# Mutating a nanobody against 4a-hydroxytetrahydrobiopterin dehydratase

The target is 4a-hydroxytetrahydrobiopterin dehydratase from Methanomicrobiales: MELASMTCTPNIEGISPLTRKEVFDLRHEVAGWSLADGRLTRRFALKSFQECLDFIGEIAGLAAQQGHFPDIAITEQRYVEIAWYSYACGGLTLNDFIMAAKINSRAFTRSGMQI

The starting nanobody, numbered straight along its chain: QVQLQESGGGLVQAGGSLTLSCAVSGLTFSSNAMGWFRQAPGKEREFVAAISGKGGITYYTDSVKGRFTISRDNAKNTVFLQMNSLKPEDTAVYYCAAAKDDSLVLAWRPSSYAYWGQGTQVTVSS

All structures and binding outcomes here are computer predictions, not measurements.

1. The first mutant changes the binder's CDR3: L to A at position 104, V to F at 105 and L to V at 106. V105 rests against the target's E22 and L26, while L104 and L106 only graze its L94 and L26, respectively. Computed binding goes down sharply. The model cannot place this mutant reliably, so the cause is unclear, and the starting design remains the running best.

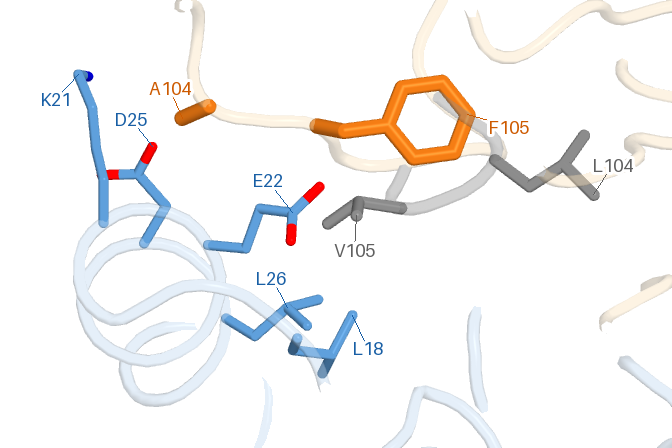
V to F at 105 and L to A at 104 near the target's L18, E22 and L26, with old side chains in gray, new ones in orange and target residues in blue. Throughout, dashed lines are the polar contacts of just the one model drawn; the description keeps to bonds found in a majority of the models.

2. Next come A to R at position 99, which has no lasting target contact, and L to F at the lightly touching position 106. The pair is predicted to strengthen binding and becomes the running best. F106 lies across D25, L26 and E29 on a target helix, and the binder's W108 gains contact with the target's L94. R99 still makes no steady contact, so the broad ring is the likelier contributor, though neither mutation is tested alone.

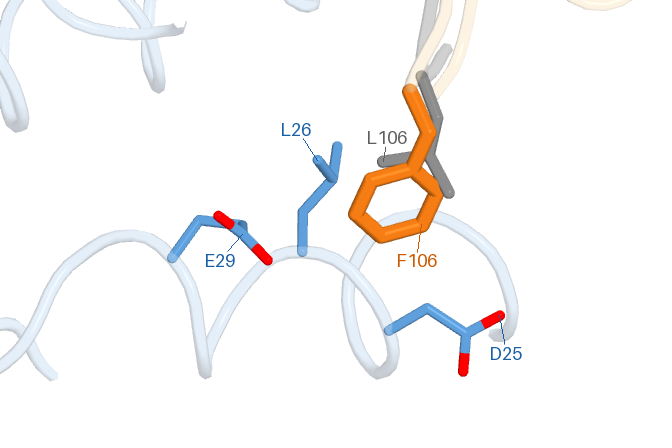
L to F at 106, beside the target's D25, L26 and E29.

3. This mutant takes F to R at position 106 and W to K at 108. F106 covers the helix, and W108 meets the target's E2, L3, M6, E29 and L94. The changes are predicted to destabilize the complex severely and are dropped. No dependable binding arrangement emerges. Positive charges might seem suited to the acidic residues here, but they probably cannot replace rings that cover nonpolar surface.

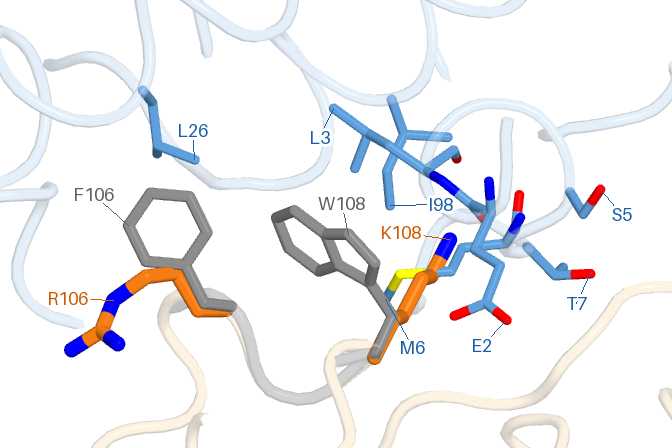
F to R at 106 and W to K at 108, overlaid on the earlier complex near the target's E2, L3, M6 and L26.

4. Two CDR2 mutations, I to Y at position 57 and T to L at 58, join W to M at 108. I57 touches the target's I15, T58 hydrogen-bonds through its backbone to the target's T9, and W108 spans the patch around M6. The mutant is predicted to bind far worse. Y57 adds contact with T9 and L58 keeps the backbone bond, but M108 loses E29 and L94. That lost reach may outweigh new polar links from the binder's Y59 and R109 to the target's N95 and E2, respectively.

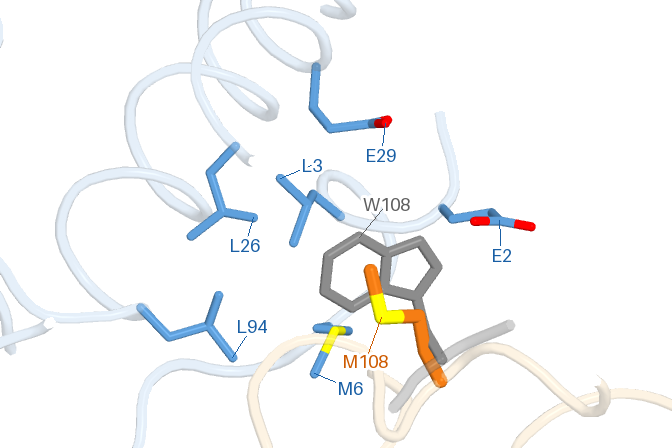
W to M at 108, among the target's E2, L3, M6, E29 and L94.

5. Here the mutations are Y to W at position 59 and F to L at 106. Y59, in CDR2, sits against the target's M6, T9, L94 and I98, while F106 covers the helix. The combination is computed to be highly unfavorable, and the running best stands. Without a trustworthy structure, one can only suggest that tryptophan fits the tyrosine's site poorly, compounding the loss of the ring at 106.

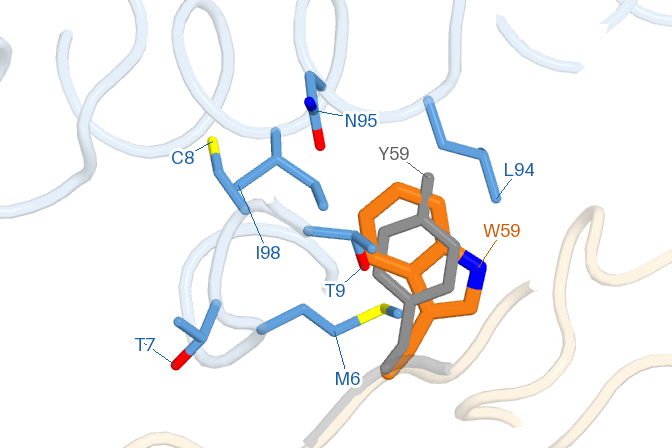
Y to W at 59, near the target's M6, T9, L94 and I98.

6. Back in CDR3, V goes to L at position 105, F to G at 106 and R to Q at 109. The first two lie on the helix, and R109 forms a salt bridge with the target's E29. Computed binding falls, so none is kept. L105 retains the valine's partners, but G106 has no stable contact and Q109 merely brushes E29. Losing the ring, the charge pair or both could explain the drop.

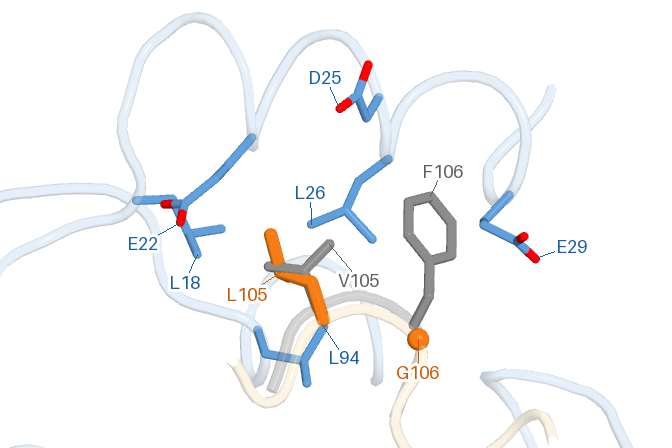
V to L at 105 and F to G at 106, facing the target's E22, D25, L26 and E29.

7. This mutant pairs Y to L at position 59 with S to A at 103. Y59 reaches the target's M6, T9, L94 and I98, whereas S103 only skims its E22. The pair is predicted to weaken binding and is set aside. A103 touches as lightly as serine did, but L59 keeps only M6, and the binder's W108 loses the target's E29. Leucine is hydrophobic but seems too short to span this site.

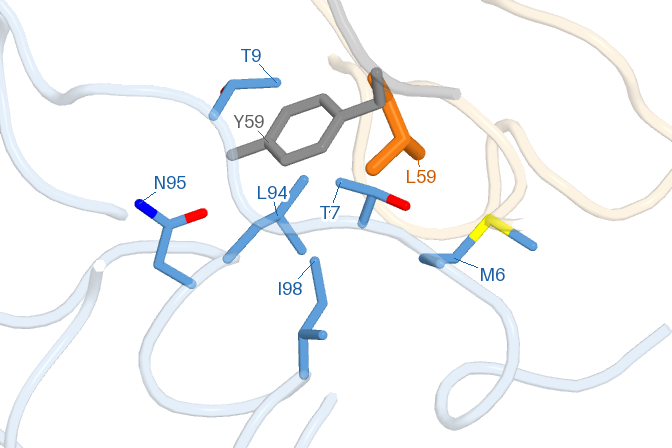
Y to L at 59, with the target's M6, T9, L94 and I98.

8. Now S becomes T at position 103, at the edge of the target's E22, and V becomes Y at 105, against its E22 and L26. Predicted binding is essentially unchanged, and the running best stays. Both new residues keep the old contacts. Position 105 appears to have room for a ring, but the ring finds no new partner.

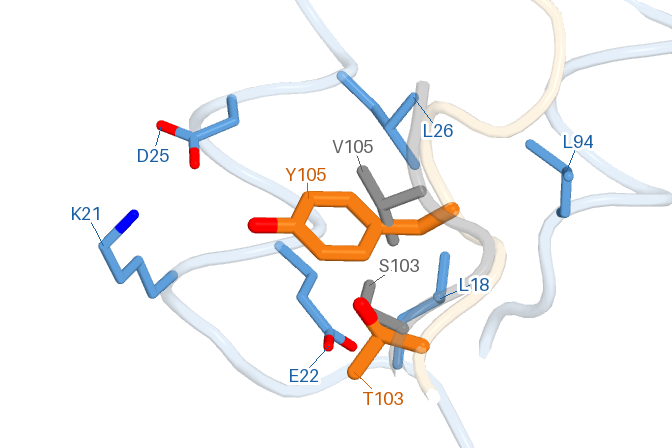
V to Y at 105 and S to T at 103, near the target's E22 and L26.

9. The next mutations are T to S at position 58, whose backbone bonds to the target's T9, and Y to D at 59, which contacts its M6, T9, L94 and I98. Computed binding drops steeply, and both are discarded. The model finds no convincing complex. Serine could still make the backbone bond, so suspicion falls on aspartate, which would put a charge against largely nonpolar surface.

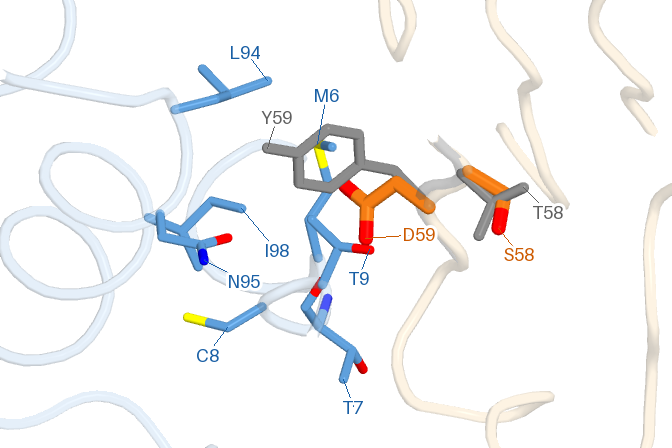
Y to D at 59 and T to S at 58, overlaid on the earlier complex by the target's T9, L94 and I98.

10. This mutant makes I to L at position 57, next to the target's I15, and A to F at 107, a CDR3 position with no regular target contact. It is predicted to bind better and becomes the running best. L57 stays on I15, while F107 reaches the target's M6 and L94. Around it, the binder's Y59 gives up M6, W108 gives up L94, and T61 picks up M6. The new ring plausibly fills space that alanine left empty.

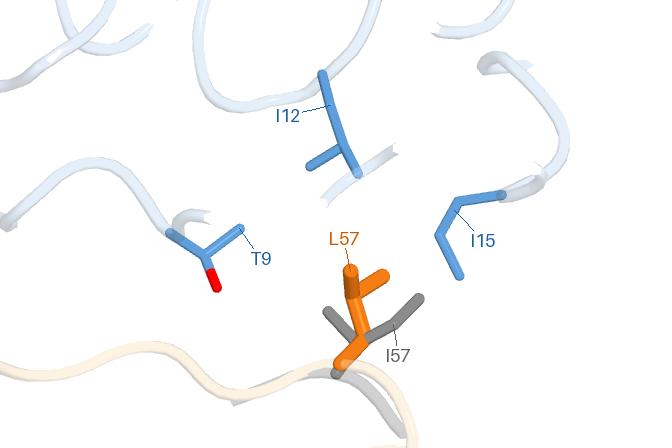
I to L at 57, beside the target's T9, I12 and I15.

11. Then L goes to I at position 104, which grazes the target's L94, and F goes to L at 107, which contacts its M6 and L94. These mutations are predicted to weaken binding greatly and are not kept. I104 now meets the target's L18, but L107 holds only M6, and the binder's F106 slips off the target's L26. A smaller residue at 107 may fail to bridge the patch, although the change at 104 could also disturb the loop.

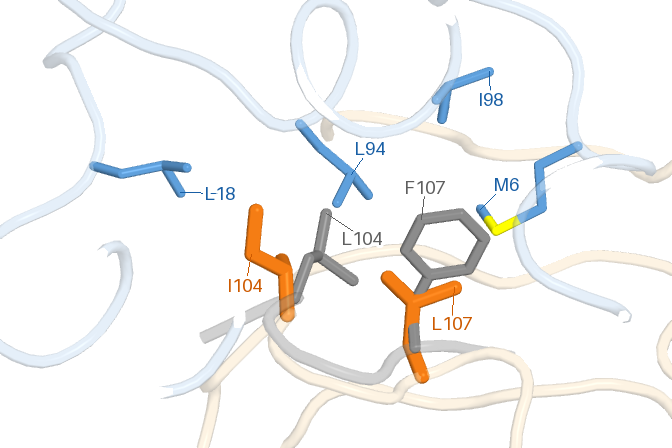
F to L at 107 and L to I at 104, with the target's M6, L18, L94 and I98.

12. Here G to R at position 56 accompanies Y to D at 59. G56 lightly touches the target's I15, and Y59 now lies against its T9, L94 and I98. The mutant is computed to be strongly unfavorable, leaving the running best in place. Again no reliable complex appears. Aspartate at 59 is shared with mutant 9, which points to it and leaves the arginine's effect unknown.

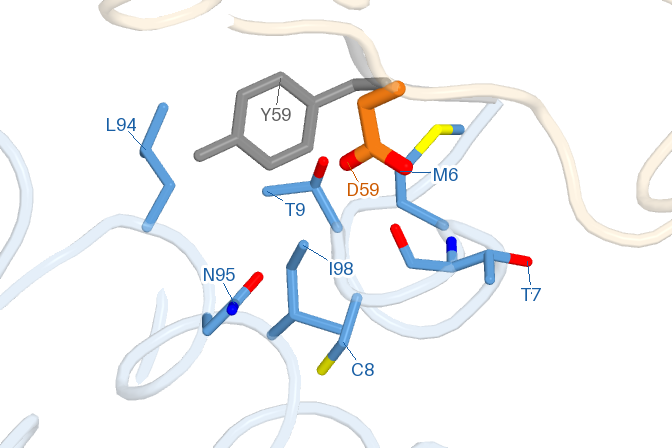
Y to D at 59, overlaid on the earlier complex near the target's T9, L94 and I98.

13. This mutant reverts L to I at position 57, by the target's I15, and changes S to A at 112, a CDR3 residue without steady contact. Computed binding holds about level, so the running best is retained. I57 still touches I15, and A112 adds no contact. The two isomers look interchangeable, suggesting that F107 supplied most of the gain in mutant 10.

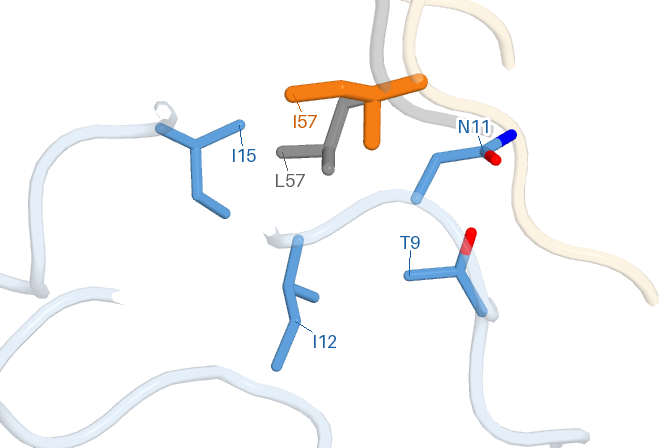
L to I at 57, near the target's T9, I12 and I15.

14. Next are T to D at position 58, backbone-bonded to the target's T9, and F to L at 106, which covers its D25, L26 and E29. The pair is predicted to destabilize the complex and is dropped. D58 adds a hydrogen bond to T9, and the binder's L57 reaches the target's I12, but L106 makes only glancing contact with L26 and E29. The ring's coverage probably matters more than those additions.

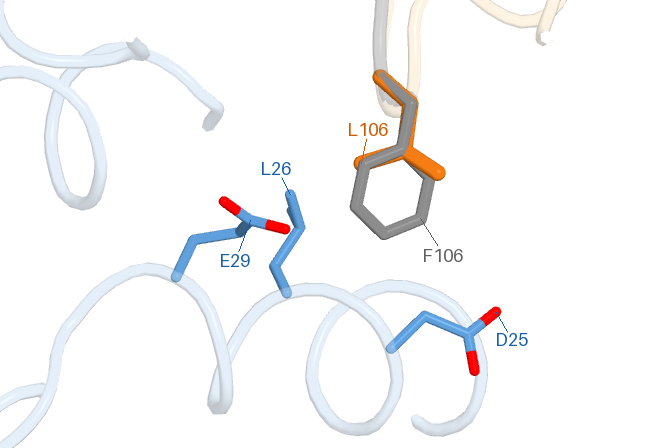
F to L at 106, opposite the target's D25, L26 and E29.

15. This time L becomes V at position 57, against the target's I15, and V becomes H at 105, against its E22 and L26. The mutant is predicted to bind worse and goes no further. V57 keeps I15, while H105 adds contact with the target's D25 and a hydrogen bond to the backbone of E22. The contacts do not explain the decline.

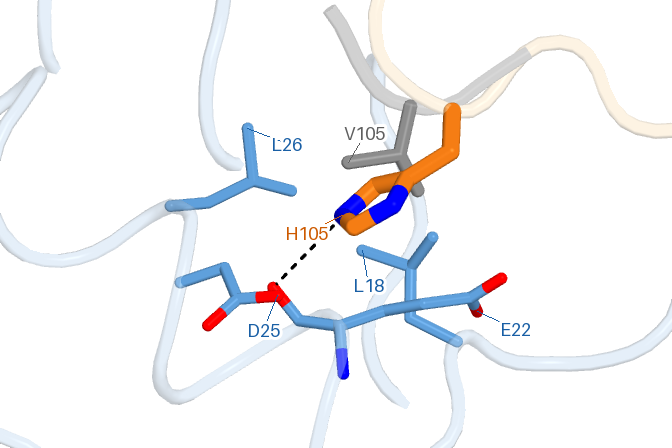
V to H at 105, alongside the target's E22, D25 and L26.

16. Three mutations fall in CDR2: S to N at position 52, G to D at 56 and T to P at 58. S52 has no consistent target contact, G56 brushes the target's I15, and T58 makes the backbone bond to its T9. Computed binding goes up, giving a new running best. N52 and D56 add no contacts, but P58 keeps the bond and, along with L57, now nestles against T9. The binder's S103 and K65 hydrogen-bond to the target's E22 and Q65, respectively. Proline may stiffen the loop in a helpful shape, though no mutant isolates it.

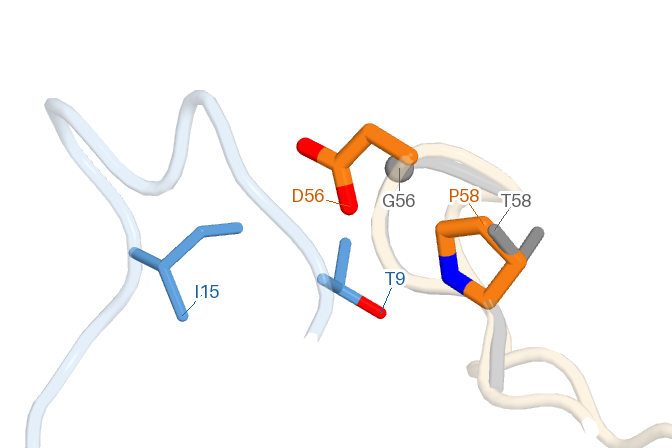
T to P at 58 and G to D at 56, with the target's T9 and I15.

17. This mutant combines L to S at position 57, Y to H at 59 and F to W at 107. L57 contacts the target's T9 and I15, Y59 its T9, L94 and I98, and F107 its M6 and L94. The set is predicted to bind much worse and is discarded. No credible arrangement is found. More polar residues at 57 and 59 or extra bulk at 107 could each be responsible.

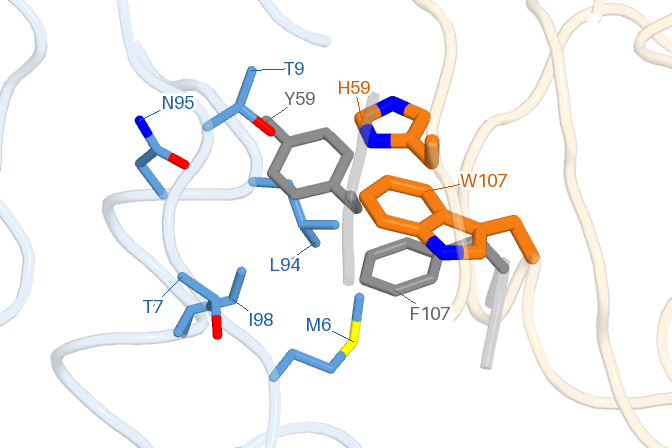
Y to H at 59 and F to W at 107, around the target's M6, T9, L94 and I98.

The best design overall is mutant 16, which carries N52, D56, L57, P58, R99, F106 and F107. Its modelled interface is confident, and it is predicted to bind far better than the start.

Its sequence is: QVQLQESGGGLVQAGGSLTLSCAVSGLTFSSNAMGWFRQAPGKEREFVAAINGKGDLPYYTDSVKGRFTISRDNAKNTVFLQMNSLKPEDTAVYYCAARKDDSLVFFWRPSSYAYWGQGTQVTVSS

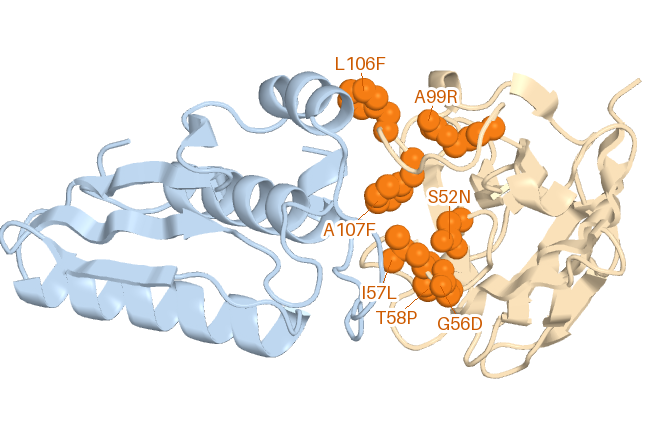
The final complex, with the target in pale blue, the binder in pale orange and side chains that differ from the start as orange spheres.

For this target, the predictions favor aromatic side chains at four binder positions. Y59 covers the target's T9, L94 and I98, F106 lies along its D25, L26 and E29, F107 bridges its M6 and L94, and W108 spans its E2, L3, M6, L26 and E29. Every mutant that replaces one of these residues lowers computed binding, although each carries other mutations too.

Around that core, the predictions favor leucine or isoleucine at binder position 57, proline at 58 alongside N52 and D56, and valine at 105, where tyrosine also seems tolerated. Polar contacts complete the modelled interface. The binder's R109 pairs with the target's E29 and S103 with its E22, while framework residues Y60, T61 and D62 hydrogen-bond to the target's S5 and T7, and D62 forms a salt bridge with its K102. These framework positions are never varied, so their importance is untested.

The predictions argue against shrinking the four rings, replacing them with charged residues, or enlarging Y59 to tryptophan. They also caution against judging a mutation by an added hydrogen bond, since several mutants gain one and are still predicted to bind worse.